The target is an ArsR family transcriptional regulator from Bacillota.

Target sequence: MGKISNSIYKARAKIAKALAHWLRIEIVDLLAEEGEKCVCELTEALDASQSVISKHLSTLKEAGIIDSRKEGLNVYYFLETPCIVEFFSCLDDVIMKEFKRKRKKINNIFRPKKN

Starting minibinder sequence: QTYADVFFEQQLAAAGSERDRHRTKQFARLFEKAGGDLDVMRLFVAEVAKDDEFYQQRFRDLVRFKAEWDAANQ

Predicted structure:
């Protein structure tokens, strides 16, 4: 008899934890939208230093979200599963839900129901 | 073709850097998620991006462009 395993949820949590940083989300989004990039190209596109970006790339690669390949003197990073953009789209829906609710509330203030 | 489609096409063509182009694409996607509603986008920009000069300026430009667009089609 085996114990109940949480292995799949732990594996999912590891990936989610690697995405739990604003700059790592931006790096992944950029790679999904524009394809592979080296660190210098990421530095040009992002508001962060090369050393900061390199540390975040290591975190993402260690989690298996991105991989790299060497081509000449450059290391190029790429997204393993571009479908992660759908996850960010869901996050944007969650973000906008609050503001859609606030707008609806403002409209109700100007057209109140009877007492 | 909406006014926003035209606006974002012009902004992307005029972008002076990859950073500006990338962030303009982000702004456009967020505007679409706002349902193309300027009042929803105003609330989002005021709270989430209040210290982000790029998003603040893009929002002001979008509002101005819509006003010019509406005047041209009156």
């Amino acid at each position: 008899m085996g114990k109940i395993s949480n292995s799949i949820y732990k594996a999912r949590a590891k990936i989610a934890k690697a995405l739990a940083h604003w700059l790592r989300i931006e790096i992944v989004d950029l790679l999904a939208e524009e394809g592979e990039k080296c660190v210098c190209e990421l530095t040009e596109a992002l508001d962060a230093s090369q050393s900061v970006i390199s540390k975040h790339l290591s975190t993402l690669k260690e989690a298996g979200i991105i991989d790299s390949r060497k081509e000449g003197l450059n290391v190029y990073y790429f997204l393993e599963t571009p479908c992660i953009v759908e996850f960010f789209s869901c996050l944007d829906d969650v973000i906008m839900k609050e503001f859609k609710r606030k707008r609806k509330k403002i409209n109700n203030i100007f057209r109140p129901k009877k007492n | 073709q909406t006014y926003a489609d035209v606006f974002f096409e012009q902004q992307l063509a005029a972008a002076g850097s990859e950073r500006d182009r990338h962030r303009t694409k982000q702004f456009a996607r967020l505007f679409e998620k706002a349902g193309g509603d300027l009042d929803v986008m105003r609330l989002f920009v005021a709270e989430v991006a209040k210290d982000d000069e790029f998003y603040q300026q893009r929002f002001r430009d979008l509002v101005r462009f819509k006003a010019e667009w509406d005047a041209a089609n009156q």

None of these binders has been made or tested, so every structure and outcome is a computed prediction.

## Variant 1: Positions 9, 30, 37 and 43

What does E9→R/L30→F/D37→S/L43→A do to the starting binder?

Prediction: It ranks lower, and the starting design remains the parent sequence. In the parent, binder L43 on helix 3 rests against target F99, K102 and R103, while D37 in the preceding loop forms a salt bridge with that same arginine. Alanine removes most of the packing surface and serine removes the charge. Either could matter, but the variant cannot be placed reliably on the target, and no single mutation can be blamed.

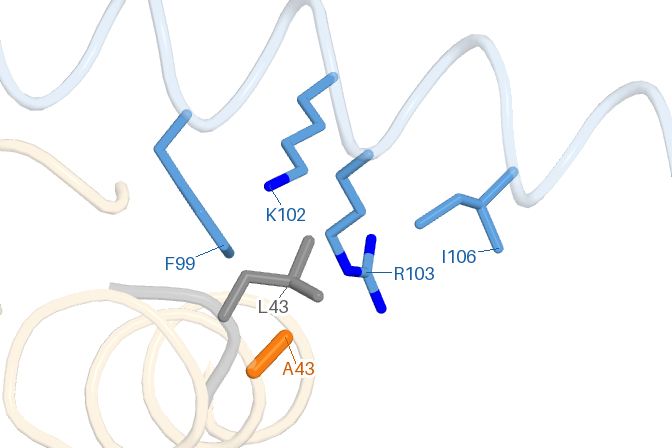
Binder L43→A beside target F99, K102, R103 and I106, with the old side chain gray, the new one orange and target residues blue. Each close-up shows one of several predicted models, with close polar atoms joined by dashes; the text follows the consensus of the predictions, so the two can differ.

## Variant 2: Position 30

What happens with L30→F alone, on binder helix 2?

Prediction: The ranking is essentially unchanged, so leucine stays. Both side chains lie against target D92 and M96, suggesting room for either hydrophobic shape. Binder H22 also picks up target D29, and binder V40 picks up target M96, with no evident benefit.

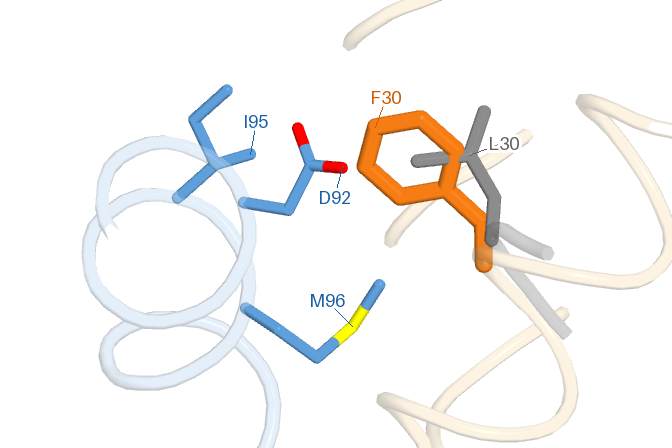
Binder L30→F beside target D92, I95 and M96.

## Variant 3: Positions 18, 22, 39 and 44

How does E18→M/H22→Y/D39→R/F44→D fare?

Prediction: This variant ranks far lower and is dropped. Its placement is uncertain, leaving only the old contacts as clues. On helix 2, binder E18 sits near target E34 and E44, and binder H22 touches target L30. On helix 3, D39→R turns a salt bridge partner of target R103 into a like charge, while F44→D puts an acid where a ring met target I95, M96 and F99. Those two look costly, though neither is isolated.

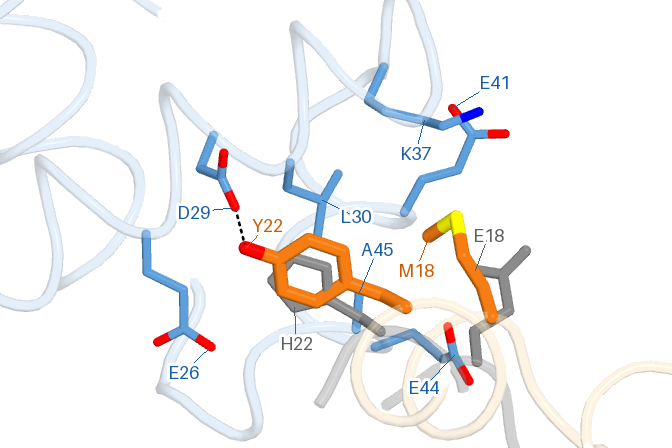
Binder H22→Y and E18→M with target E26, D29, L30, K37, E41, E44 and A45.

## Variant 4: Positions 22, 30, 37 and 44

Where does H22→L/L30→N/D37→I/F44→W land?

Prediction: It comes out about level with the parent sequence, which is retained. Binder L22 reaches target D29 and E33 as well as L30. However, binder N30 loses target D92, binder W44 loses target I95, and binder I37 only grazes target R103, where aspartate made a salt bridge. Binder R19 also trades its packing for a salt bridge to target E26. Gains and losses may cancel.

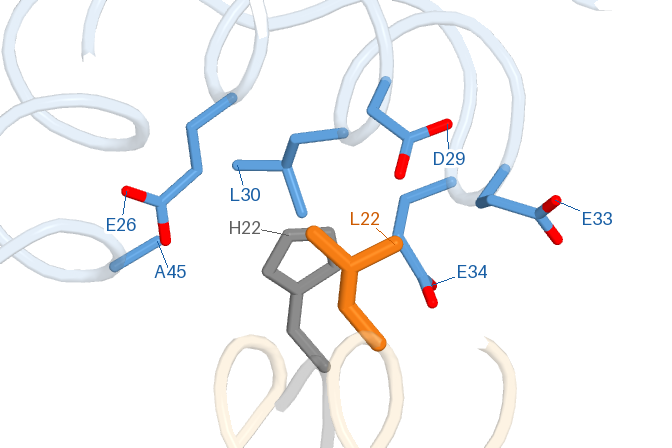
Binder H22→L among target E26, D29, L30, E33 and E34.

## Variant 5: Position 40

What is the effect of V40→L, which adds one carbon on binder helix 3?

Prediction: Leucine ranks lower, so valine stays. Binder V40 nestles against target F99, K100 and R103. A longer side chain may crowd this spot, but there is no dependable model of the variant complex to confirm that.

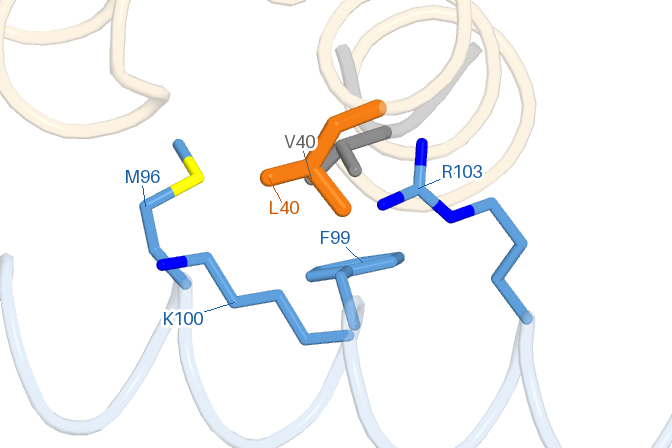
Binder V40→L beside target M96, F99, K100 and R103.

## Variant 6: Position 43

How does L43→I, a swap between isomers, compare?

Prediction: The swap ranks lower and is not kept. Both binder residues touch target F99, K102 and R103, so the contacts do not explain the difference. Isoleucine branches closer to the backbone, which may suit the helix or the local packing less well.

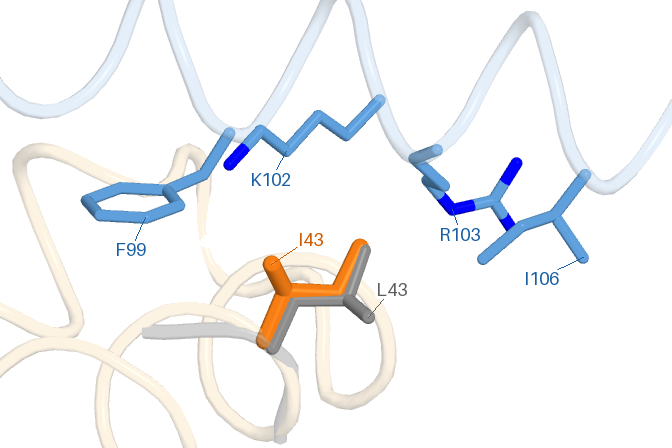
Binder L43→I beside target F99, K102, R103 and I106.

## Variant 7: Positions 19, 37, 44 and 47

What comes of the conservative set R19→K/D37→E/F44→W/E47→Q?

Prediction: Together they rank lower, and the parent sequence stands. Binder K19 preserves arginine's contacts with target A45 and D47. Binder E37 keeps the salt bridge to target R103 but not the packing, and binder W44 again misses target I95. Binder Q47 replaces a salt bridge to target K102 with a hydrogen bond. Small losses may add up, despite a new contact between binder K33 and target M96.

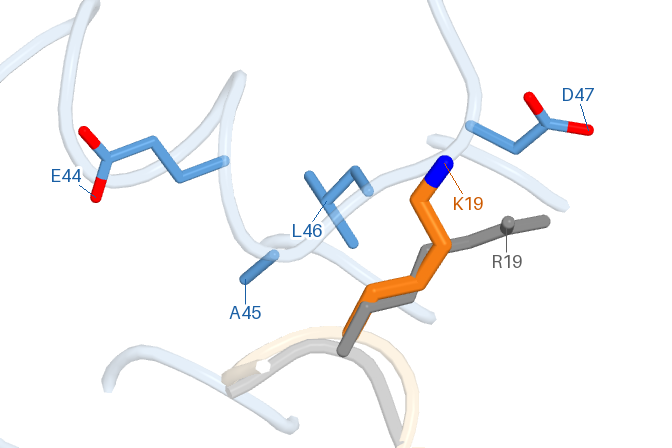
Binder R19→K beside target E44, A45, L46 and D47.

## Variant 8: Positions 10, 22, 26 and 30

How does the binder respond to Q10→R/H22→F/Q26→R/L30→F?

Prediction: It ranks higher, and all four mutations enter the parent sequence. On helix 2, binder Q26 only brushed target D29, whereas R26 packs against target D29 and E33 and forms salt bridges with both. Binder F22 spreads across target E26, D29 and L30, where histidine met only L30. Binder F30 keeps leucine's partners, and binder V40 again gains target M96.

Binder R10, on helix 1, makes no lasting contact, and L30→F alone was neutral. A broad ring and a positive charge against this acidic target helix are therefore the likeliest explanation, though neither is tested alone.

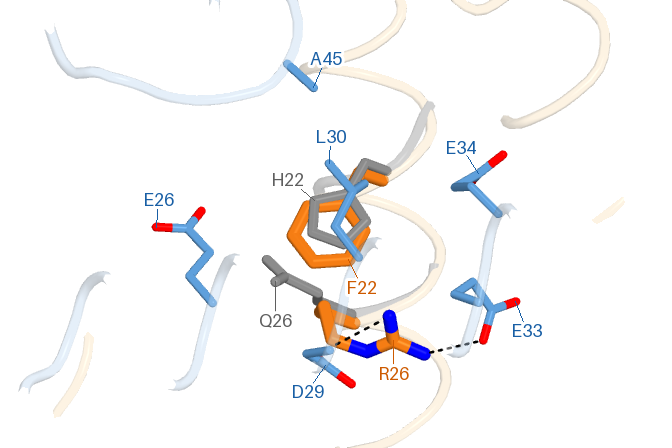
Binder H22→F and Q26→R with target E26, D29, L30, E33 and E34.

## Variant 9: Position 66

What does K66→R do on binder helix 4?

Prediction: The ranking holds about steady, and lysine is retained. The positive charge is conserved, and neither side chain consistently reaches the target.

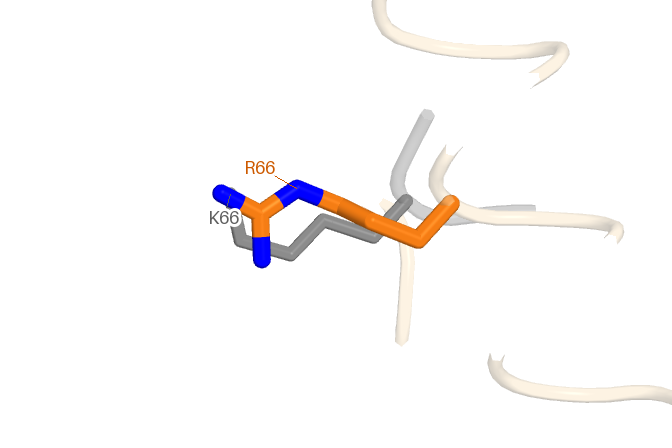
Binder K66→R, with no target residue near enough to draw.

## Variant 10: Position 22

What follows from F22→E on binder helix 2?

Prediction: Glutamate ranks lower, so phenylalanine stays. The ring's packing against target E26, D29 and L30 gives way to glancing contact with target E33 and E34. Binder K25 also loses its salt bridge to target E34. The mutation probably both removes useful nonpolar surface and brings a negative charge among acids.

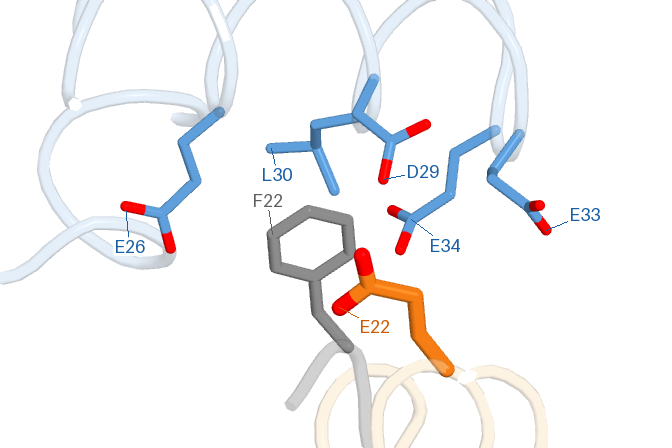
Binder F22→E among target E26, D29, L30, E33 and E34.

## Variant 11: Position 2

How does T2→D, near the binder's N-terminus, affect things?

Prediction: There is no appreciable change in rank, and threonine remains. This loop position has no stable target contact with either residue, so the added charge presumably has little to act on.

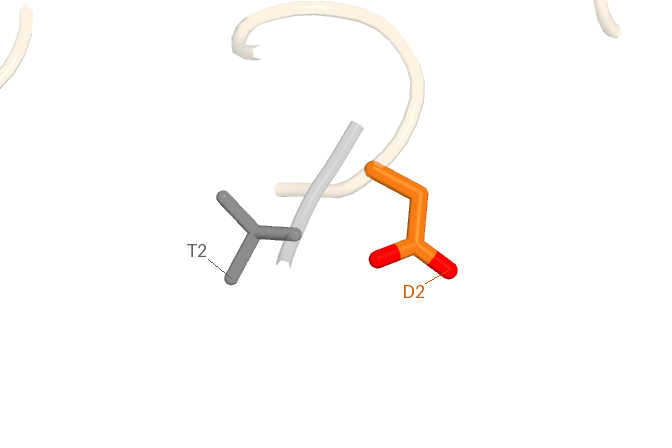
Binder T2→D, with no target residue close enough to show.

## Variant 12: Position 57

What about Q57→R, which adds a positive charge to binder helix 4?

Prediction: It roughly ties with the parent sequence and is not carried forward. Neither glutamine nor arginine engages the target steadily here. Positive charge seems to need a partner within reach to be useful.

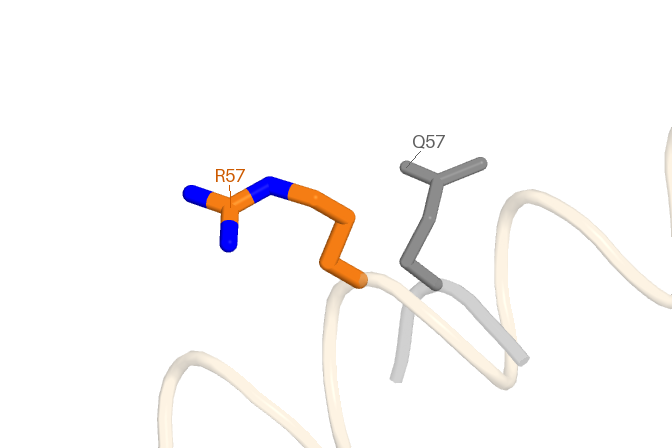
Binder Q57→R, with no target residue in drawing range.

## Variant 13: Position 55

Where does Y55→W, also on binder helix 4, end up?

Prediction: Tryptophan ranks higher and joins the parent sequence. The contacts do not account for this, since neither ring has a steady target partner. Elsewhere, binder F22 even loses target E26, and binder K25 loses its salt bridge to target E34. An effect on the binder's own packing is possible, but speculative.

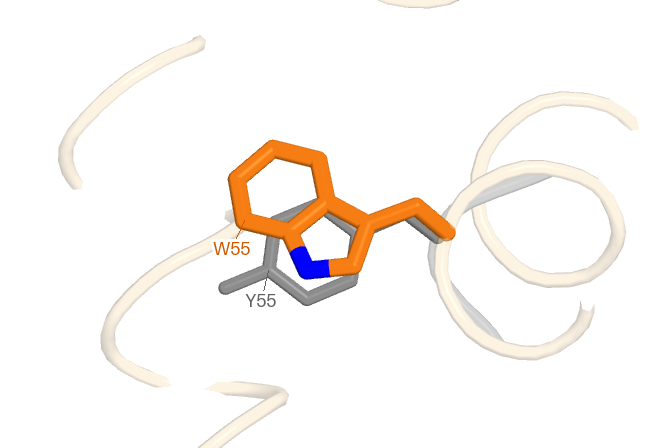
Binder Y55→W, with no target residue near enough to appear.

## Variant 14: Positions 19, 39, 43 and 44

What is the result of R19→M/D39→F/L43→E/F44→Y?

Prediction: The combination ranks far lower and is discarded. Binder L43 touched target F99, K102, R103 and I106, of which glutamate keeps only F99. Binder F39 still lies against target R103 but cannot form a salt bridge. Binder M19 loses target D47, and binder R26 lets go of target E33, while binder Y44 retains phenylalanine's partners. Thinner contact around target R103 is a plausible cause, although the mutations cannot be separated.

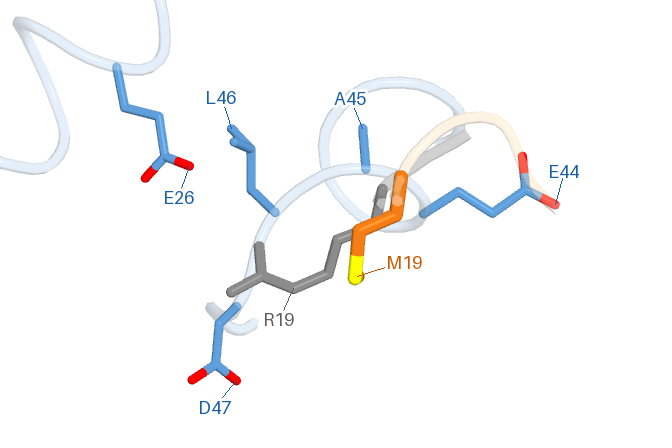
Binder R19→M with target E26, E44, A45, L46 and D47.

## Variant 15: Position 40

How does V40→Q on binder helix 3 play out?

Prediction: Glutamine ranks far lower, leaving valine in place. In the current parent, binder V40 fits among target M96, F99, K100 and R103, whereas glutamine merely skims F99 and K100. Neighbors shift too: binder F30 trades target M96 for I95, and binder K33 loses its backbone hydrogen bond to target K100. Taken with V40→L, this suggests a site suited to a compact, nonpolar side chain.

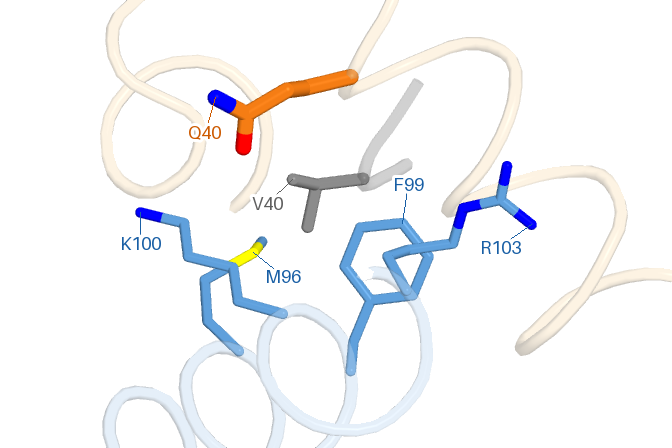
Binder V40→Q beside target M96, F99, K100 and R103.

## Variant 16: Position 18

What does E18→I do on binder helix 2?

Prediction: This mutation ranks higher and is kept. Glutamate sat near the like charge of target E34, while isoleucine packs against target K37, E41 and A45. Binder R21 and F22 now touch target E34, and binder K25 regains its salt bridge there, though binder R19 slips off target D47. Relieved repulsion and added packing probably both contribute. E18→M also removed the charge in variant 3, where the accompanying mutations may have masked any benefit.

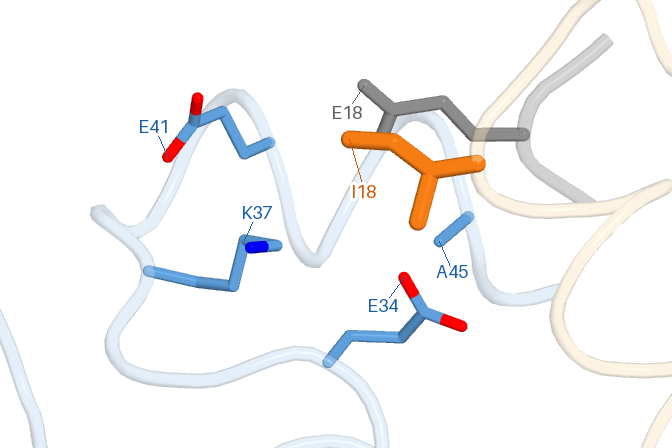
Binder E18→I beside target E34, K37, E41 and A45.

## What the predictions favor

The best design is variant 16, which carries Q10→R/E18→I/H22→F/Q26→R/L30→F/Y55→W. It ranks far higher than the start, and its interface is predicted with confidence.

Final sequence: QTYADVFFERQLAAAGSIRDRFRTKRFARFFEKAGGDLDVMRLFVAEVAKDDEFWQQRFRDLVRFKAEWDAANQ

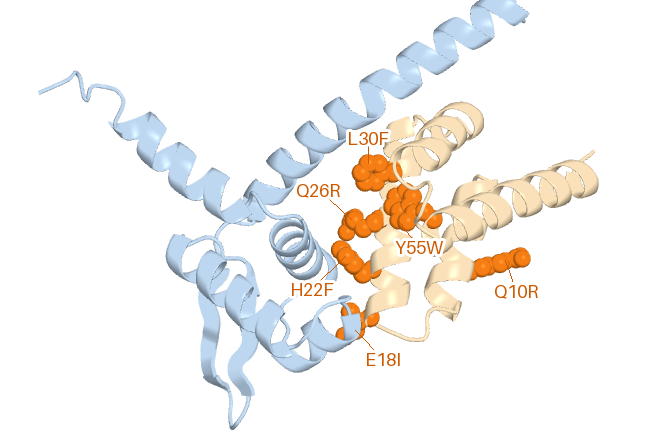
The final complex, with the target pale blue, the binder pale orange and side chains that differ from the start as orange spheres.

On binder helix 2, the predictions favor nonpolar packing surrounded by positive charge. Binder I18 and F22 supply the packing, while R21, K25, R26 and R29 pair with the acidic stretch of target D29, E33 and E34. Further along, binder R29 and K33 bridge to target D92 and D93, respectively. Glutamate is disfavored at binder positions 18 and 22, whereas position 30 accepts leucine or phenylalanine. Away from the interface, binder W55 is favored for reasons that remain unclear.

On helix 3, they favor the original hydrophobic face of binder V40, L43, F44 and V48 against the patch around target M96 and F99, with binder D37 and D39 pairing with target R103. The evidence is most direct for a small valine at 40 and leucine at 43, since positions 37, 39 and 44 change only in combinations and 48 is never varied. The predictions argue against longer or polar side chains at 40, altered branching at 43 and, more tentatively, new charges within this hydrophobic face.